# Designing a nanobody against a PepSY domain-containing protein

The target is a PepSY domain-containing protein from Endozoicomonas, and the sequence used here may represent just one domain of it.

Target sequence: MMESKTFFFLVAMFMAFCTSSFAKPPVPVAKPLSHIIKMLEGQGYRPIVDVSMNDGLWVVEAYKGSEKRALKVNPDSGEVVSDRPDD

Starting nanobody sequence: QVQLVESGGGLVQAGDSLTLSCAASGRTISTYAAGWFRQHPGKEREFVASINGKGSLTYYADSVKGRFTISRDDVKNMVYLQMNSLKPEDTAVYYCAATPSSKIRLYEEGYDYWGQGTQVTVSS

The two are predicted to dock like this:
């Protein structure tokens, strides 16, 4: 008669794949226009003359010193993505 | 030619509400930028609020933000300023202004047409 013993260690390692189920991620929120205007003024764009929205960007006409500027500003980050002379 | 006439001013107590109206005549202003400015005694005229021609964008001076609301009724050719939680420092002559533009105009030199003004006095 052969004697044979086999034993197993179960590594119950697995606890915790604690579920991190997101229903959905938070939606980024655009900055208020008032915050955008204050940021531009702090960068020396004053007075602010005109504001409109085009293709998802703020389009801002303002002076910097005596020079009129045409700006495009990202509403989410507040980044000035374009700054050109405004005729 | 556009004529603008403000109305609805008067004497009120601190904490009261008041609605200013701006009646436009001569032409429709339905595509015009509109704004409200005010002049305190002995001071220069200052920006209060603006609305674009479509009514989709508004902008307010910090001193009135959260208390004042600009609106428009293009069928009636009217612009309004709802003033809530009035303070003595809101005492001024209020002016309606309008100009052909699809944008918000924040700068008074950008407005072609002006009303004669209406007095608002807020007593404490």
């Amino acid at each position: 008669m052969m004697e044979s013993k086999t034993f197993f260690f179960l590594v119950a390692m697995f606890m915790a794949f604690c579920t991190s189920s997101f229903a959905k991620p938070p939606v980024p929120v655009a900055k208020p226009l008032s915050h955008i205007i204050k940021m531009l003024e702090g960068q020396g764009y004053r007075p602010i003359v005109d504001v409109s929205m085009n293709d998802g960007l703020w389009v801002v006409e303002a002076y910097k010193g005596s020079e009129k500027r045409a700006l495009k500003v990202n509403p989410d980050s507040g980044e000035v993505v374009s700054d050109r002379p405004d005729d | 030619q556009v004529q603008l006439v403000e109305s609805g001013g008067g004497l009120v107590q601190a904490g009261d509400s008041l609605t200013l109206s701006c009646a436009a005549s001569g032409r429709t202003i339905s595509t015009y930028a509109a704004g409200w400015f005010r002049q305190h005694p002995g001071k220069e005229r200052e920006f209060v609020a603006s609305i674009n021609g479509k009514g989709s964008l508004t902008y307010y001076a910090d001193s009135v933000k959260g208390r004042f609301t600009i609106s428009r009724d293009d069928v009636k050719n009217m612009v309004y300023l709802q003033m809530n939680s009035l303070k003595p420092e809101d005492t001024a002559v209020y002016y309606c202004a309008a100009t052909p533009s699809s944008k918000i105009r924040l700068y008074e030199e950008g407005y072609d047409y002006w009303g004669q003004g209406t007095q608002v006095t807020v007593s404490s």

The site on the target combines a helical face (Leu33, Ser34, Ile37 and Lys38), strand residues (Val49 to Met53, and Trp58) and a loop (Pro47 and Ile48). Residues are numbered sequentially along each chain, not by an antibody scheme. All structures and effects on binding are computed, so they are at best reasonable guesses and not measurements.

In the starting design, the binder's CDR3 runs along the target's strand and loop, making backbone hydrogen bonds to Val49 and Val51 and a salt bridge to Asp50. CDR2 rests against the target's helix and Trp58. From the binder's framework, Asp62 forms a salt bridge with target Lys38, and Lys65 makes a hydrogen bond to target Ser34. Each trial makes one change to the binder and is compared with the baseline, the best design so far.

1. Will the target be bound less tightly after Ile104Phe? Prediction: Yes, far less tightly. In CDR3, Ile104 makes a backbone hydrogen bond with target Val51, whereas the phenylalanine variant cannot be placed reliably on the target. Phenylalanine has the same backbone groups, so the likely trouble is its bulky ring, which may keep the chains from pairing.

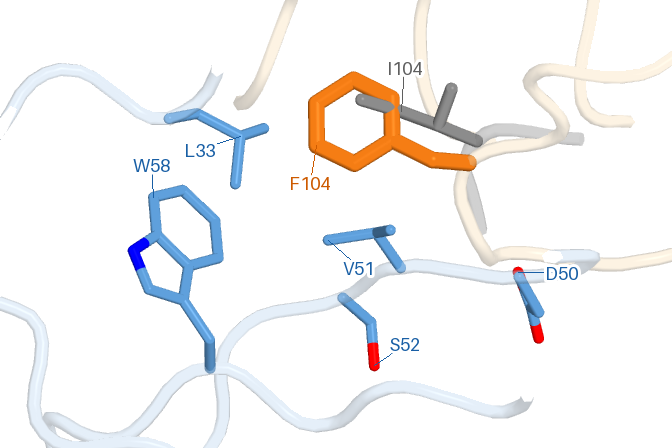
Ile104Phe is shown with the old side chain in gray, the new one in orange, and target Leu33, Asp50, Val51, Ser52 and Trp58 in blue. In every panel, a dashed line is a polar contact in that particular model; the text counts only contacts that most of the models share.

2. Could Ser102Gly weaken the interaction with the target? Prediction: Yes, it likely weakens it greatly. Ser102 in CDR3 has no consistent contact with the target, yet with glycine the whole binding arrangement becomes uncertain. Contacts do not explain this, though glycine's flexibility might unsettle the loop.

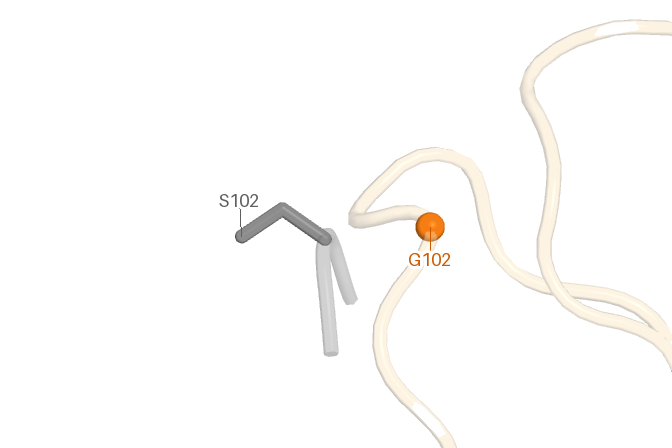
Ser102Gly is shown with no target residue near enough to draw.

3. Does Ile104Tyr weaken binding? Prediction: Yes, by a wide margin. The backbone pairing with target Val51 gives way to a poorly defined complex. Tyrosine fares much as phenylalanine does, which suggests that the ring is the obstacle, with or without a hydroxyl.

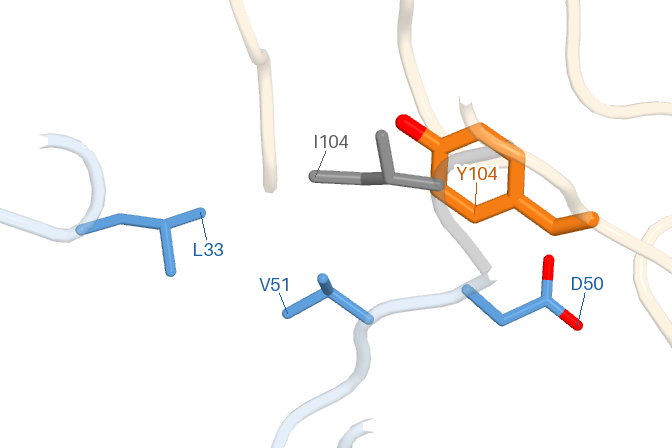
Ile104Tyr is overlaid on the baseline pose beside target Leu33, Asp50 and Val51.

4. Is Tyr59Lys likely to make the binder stickier toward the target? Prediction: No, likely much less sticky. Tyr59 in CDR2 lies against Leu33, Ser34 and Ile37 of the target's helix, and with lysine no dependable fit emerges. A flexible, charged chain is probably a poor substitute for a broad ring on this largely nonpolar patch.

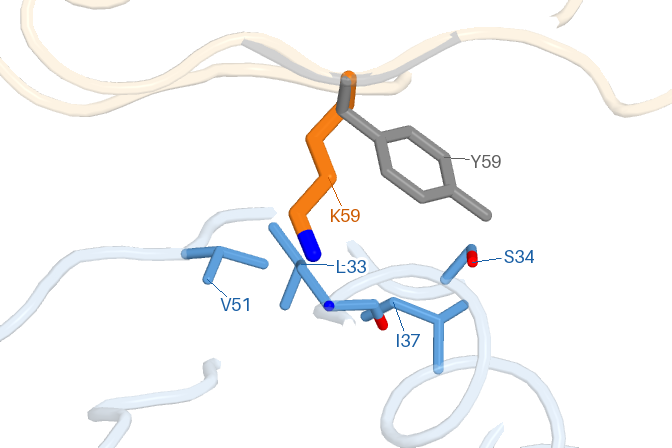
Tyr59Lys is overlaid on the baseline pose with target Leu33, Ser34, Ile37 and Val51.

5. Will the target be bound less tightly after Leu106Tyr? Prediction: Yes, much less tightly. Leu106 in CDR3 nestles against target Ile48 while its backbone hydrogen-bonds to that of target Val49. With tyrosine, the binder's placement is in doubt. The larger, stiffer side chain may not fit while the backbones stay close enough to bond.

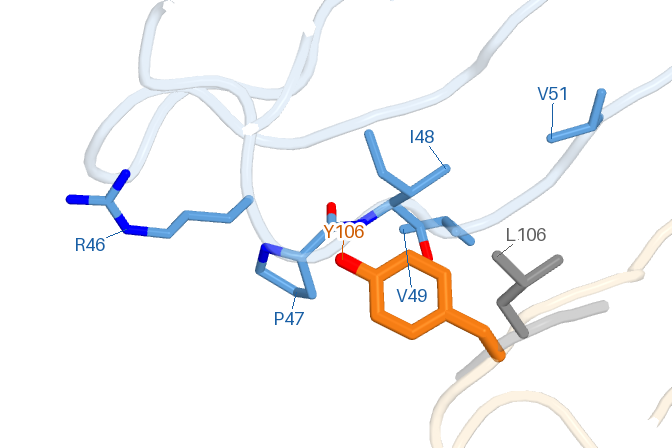
Leu106Tyr is superimposed on the baseline pose near target Arg46, Pro47, Ile48, Val49 and Val51.

6. Could Leu106Ile weaken the interaction with the target? Prediction: Yes, it likely weakens it severely. The contacts with target Ile48 and Val49 can no longer be assigned, because the complex is too uncertain. Isoleucine matches leucine in size and greasiness, so shape is the probable cause: it branches nearer the backbone, where it may crowd the pairing.

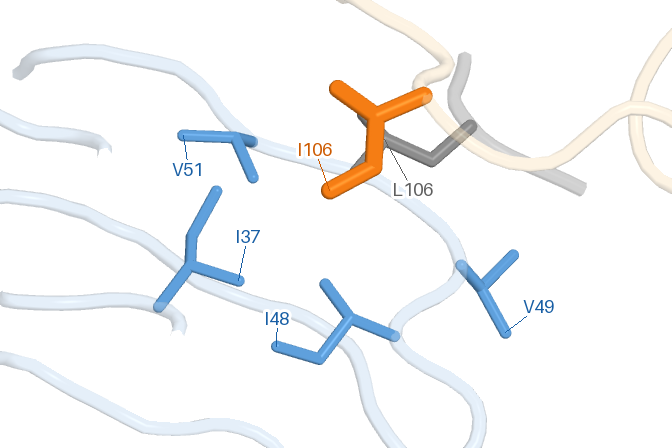
Leu106Ile appears with target Ile37, Ile48, Val49 and Val51.

7. Does Tyr59Glu weaken binding? Prediction: Yes, sharply. Tyrosine covers target Leu33, Ser34 and Ile37, but glutamate leaves the binder without a clear position. Both charges now fare badly here, pointing to the loss of the ring or the cost of burying a charge of either sign.

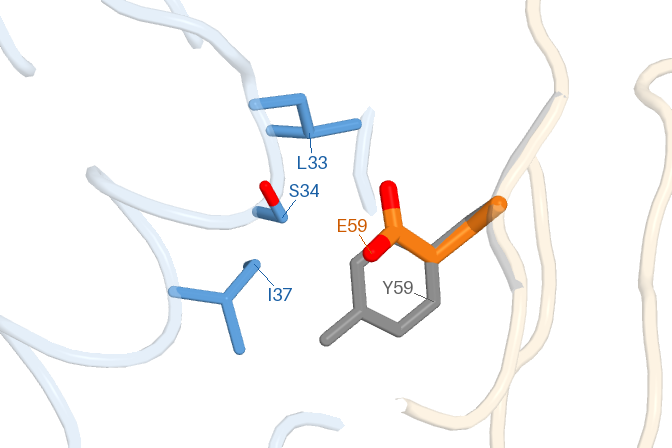
Tyr59Glu is laid onto the baseline pose beside target Leu33, Ser34 and Ile37.

8. Is Leu106Met likely to make the binder stickier toward the target? Prediction: No, likely less sticky. Leucine's contacts with target Ile48 and Val49 again give way to an unreliable fit, although the setback is smaller than with tyrosine or isoleucine. Unbranched, flexible methionine may adapt better than they do without reproducing leucine's shape. The starting design is still the baseline.

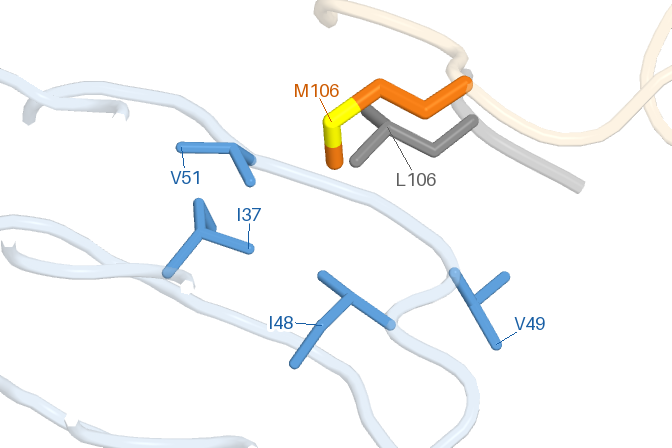
Leu106Met is shown among target Ile37, Ile48, Val49 and Val51.

9. Will the target be bound less tightly after Tyr107Thr? Prediction: No, far more tightly. Tyr107 in CDR3 presses on target Pro47 and Val49, while threonine only grazes these and Ile48. Elsewhere, binder Lys65 gains packing against target Ser34, and binder Arg105 loses its packing against target Asp50 but keeps the salt bridge. Lighter contact does not itself explain the gain; perhaps removing an awkward ring lets the binder settle better. Tyr107Thr is carried forward in the new baseline.

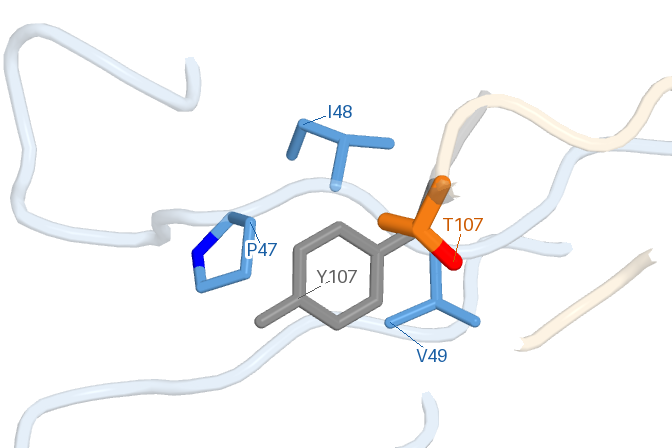
Tyr107Thr appears beside target Pro47, Ile48 and Val49.

10. Could Leu57Asp weaken the interaction with the target? Prediction: Yes, it likely weakens it greatly. In this baseline, Leu57 of CDR2 sits against target Ser52 and Trp58. Aspartate only skims Trp58, and binder Tyr59 also loses its packing on target Leu33. A short, charged side chain presumably covers the tryptophan poorly, and the disturbance seems to spread to the helix contact.

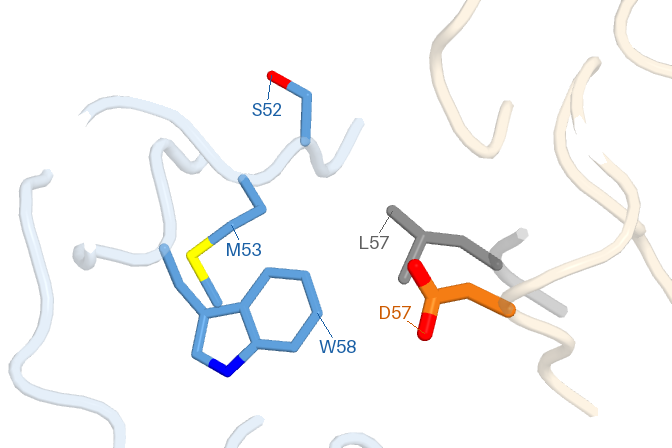
Leu57Asp is shown with target Ser52, Met53 and Trp58.

11. Does Tyr59Val weaken binding? Prediction: Yes, greatly. Tyrosine's seat on target Leu33, Ser34 and Ile37 is replaced by an ill-defined arrangement. Valine is nonpolar, so charge cannot be the only problem at this position. It is probably too small to span the patch.

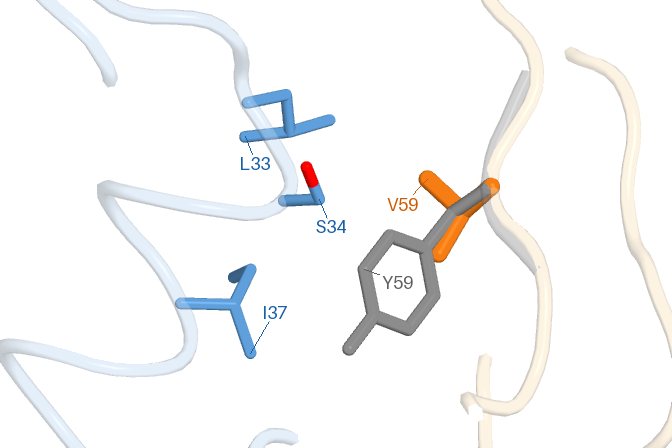
Tyr59Val is overlaid on the baseline pose near target Leu33, Ser34 and Ile37.

12. Is Tyr59Lys likely to make the binder stickier now that it carries Thr107? Prediction: No, again likely much less sticky. Without the ring against target Leu33, Ser34 and Ile37, no convincing complex results. The gain in CDR3 apparently cannot make up for this loss in CDR2.

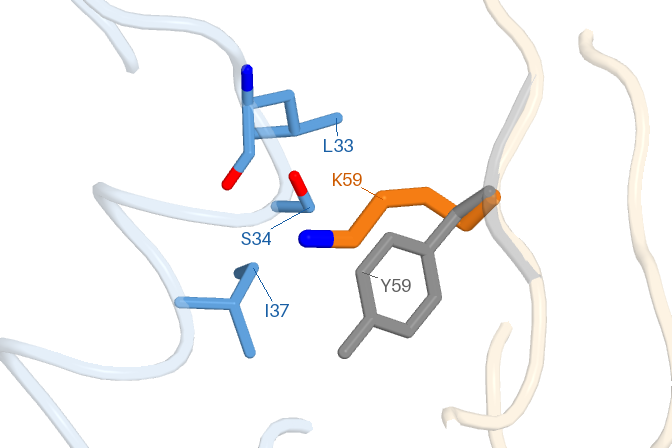
Tyr59Lys is superimposed on the baseline pose with target Leu33, Ser34 and Ile37.

13. Will the target be bound less tightly after Arg105Pro? Prediction: Yes, less tightly. Arg105 in CDR3 forms a salt bridge with target Asp50, whereas proline merely brushes Val49 and Asp50. Losing the charge pair is a plausible cause, though proline also restricts the backbone in the stretch that pairs with the target.

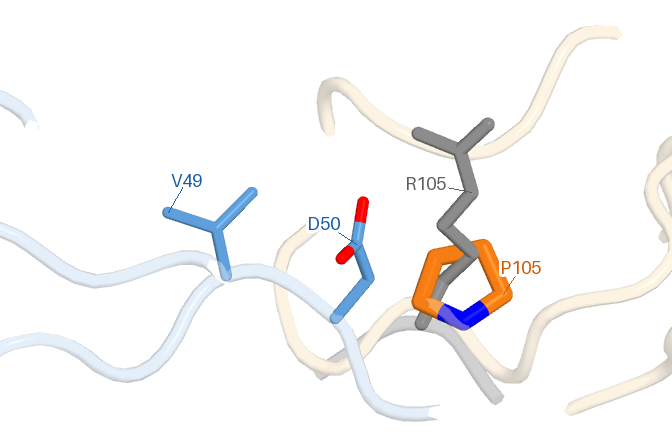
Arg105Pro appears next to target Val49 and Asp50.

14. Could Tyr59Arg weaken the interaction with the target? Prediction: Yes, it likely weakens it severely. Tyrosine rests on target Leu33, Ser34 and Ile37, while the arginine variant has no trustworthy placement. Arginine is long and has a flat tip, but that tip is charged, so reach alone seems unable to replace an aromatic surface.

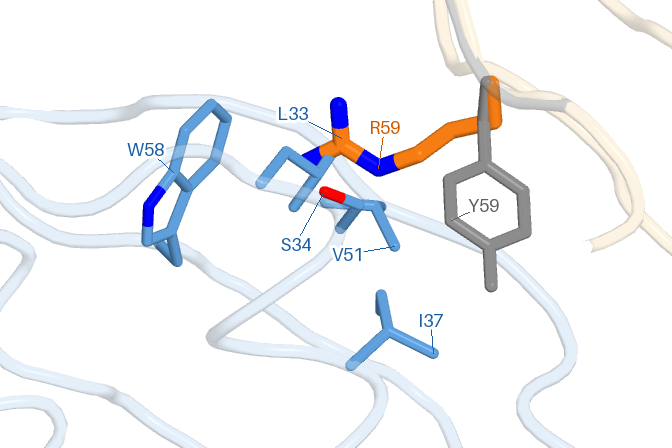
Tyr59Arg is laid onto the baseline pose among target Leu33, Ser34, Ile37, Val51 and Trp58.

15. Does Thr58Asp weaken binding? Prediction: No, binding looks about the same. Thr58 in CDR2 makes only glancing contact with target Leu33, as does aspartate. Unlike its neighbors on either side, this side chain probably stays largely clear of the interface, where a charge costs little. With no clear gain, the baseline keeps threonine.

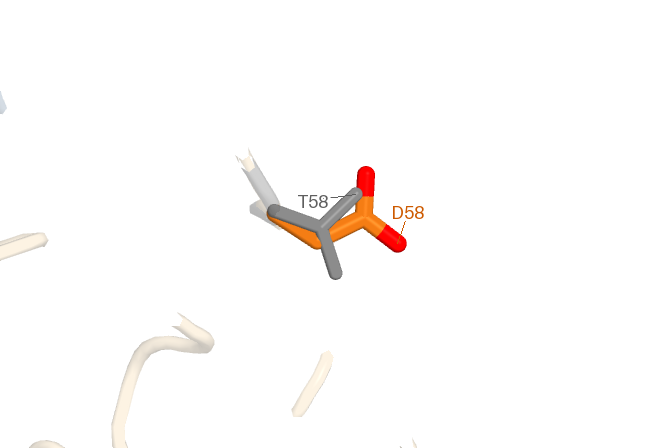
Thr58Asp is shown without target residues, as none lies close enough to draw.

16. Is Ile104Asn likely to make the binder stickier toward the target? Prediction: No, likely far less sticky. In this baseline, Ile104 leans on target Val51 as well as bonding to its backbone. With asparagine, the binding mode is unresolved. Since this side chain is similar in size but polar, the position appears to need nonpolar character as well as modest bulk.

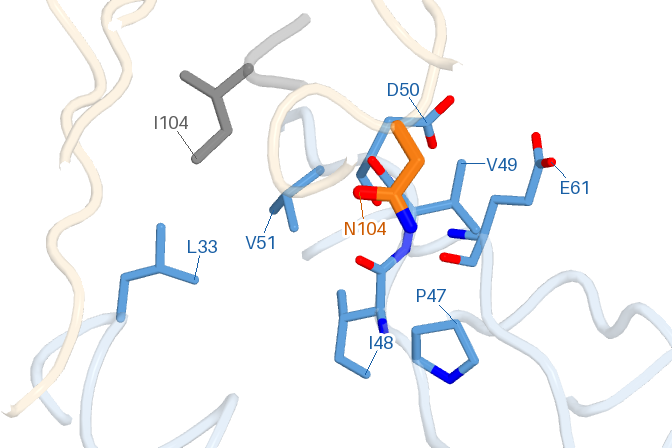
Ile104Asn is overlaid on the baseline pose with target Leu33, Pro47 through Val51, and Glu61.

17. Will the target be bound less tightly after Thr107Leu? Prediction: No, more tightly. Threonine scarcely reaches target Pro47, Ile48 and Val49, whereas leucine settles against Pro47 and Val49. Tyrosine contacts the same residues yet fares worse than either, so leucine may supply nonpolar packing without the awkwardness of a large ring. Thr107Leu is carried forward in the new baseline.

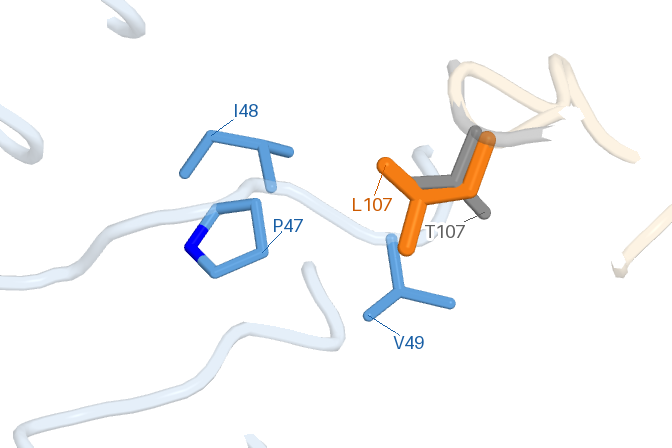
Thr107Leu is shown beside target Pro47, Ile48 and Val49.

18. Could Arg105Met weaken the interaction with the target? Prediction: Yes, it likely weakens it greatly. Arginine's salt bridge to target Asp50 is removed, and the binder can no longer be positioned with assurance. Methionine keeps much of the length but none of the charge. Together with the proline result, this suggests that the charge pair matters.

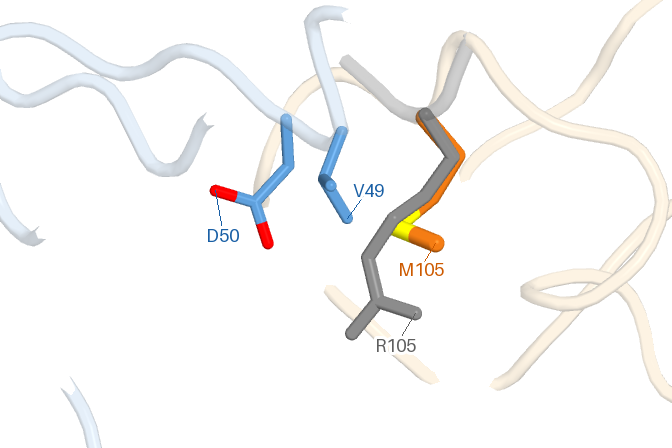
Arg105Met is superimposed on the baseline pose near target Val49 and Asp50.

19. Does Ile104Tyr weaken binding when the binder carries Leu107? Prediction: Yes, again by a wide margin. Isoleucine's backbone bond to target Val51 gives way to an uncertain complex, as it does in the starting design. A better fit at binder position 107 apparently makes no room for a ring at 104, and isoleucine stays.

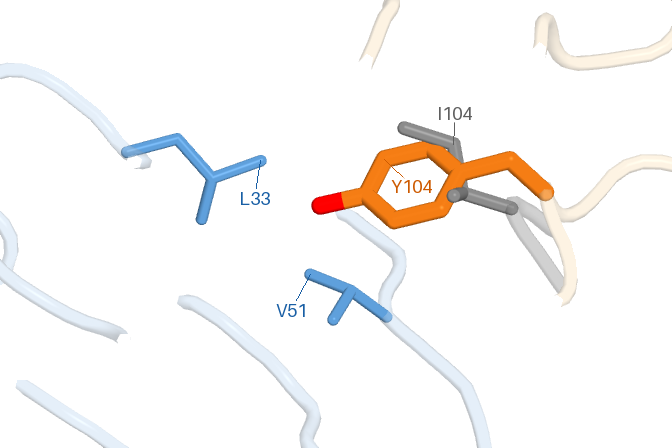
Ile104Tyr is laid onto the baseline pose beside target Leu33 and Val51.

The best design overall comes from trial 17. It differs from the start only by Tyr107Leu, reached by way of threonine. It is predicted to bind far better than the starting design, and its interface is modelled with confidence.

Final sequence: QVQLVESGGGLVQAGDSLTLSCAASGRTISTYAAGWFRQHPGKEREFVASINGKGSLTYYADSVKGRFTISRDDVKNMVYLQMNSLKPEDTAVYYCAATPSSKIRLLEEGYDYWGQGTQVTVSS

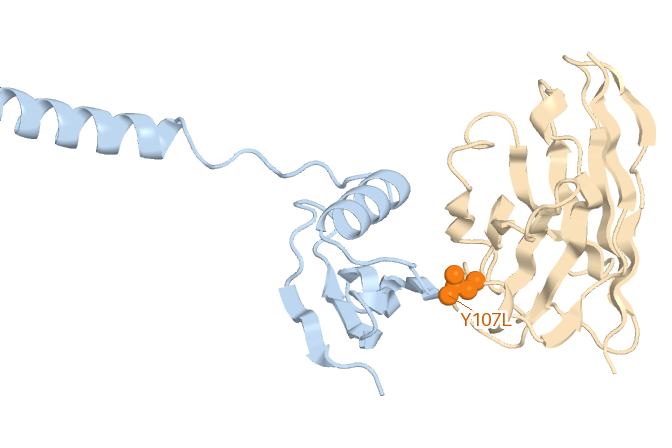
The whole final complex shows the target in pale blue and the binder in pale orange, with the side chain changed by Tyr107Leu as orange spheres.

The predictions favor a binder whose CDR3 pairs with the target's strand, through backbone bonds from binder Ile104 to target Val51 and from binder Leu106 to target Val49. Isoleucine is preferred at 104 over aromatic rings or polar asparagine, and leucine at 106 even over isoleucine and methionine. Between them, Arg105 supplies a positive partner for target Asp50. At binder position 107, a medium-sized aliphatic side chain suits target Pro47 and Val49, with leucine ahead of threonine and both far ahead of tyrosine.

In CDR2, the predictions favor aromatic Tyr59 against the target's helix and nonpolar Leu57 against target Ser52 and Trp58, while binder position 58 accepts either threonine or aspartate. Binder Asp62, Lys65 and Lys103 also contact the target, though their importance is untested. The changes to avoid, by these predictions, are a charged or small residue at binder position 59, aspartate at 57, glycine at 102, a ring at 104, 106 or 107, and loss of the positive charge at 105.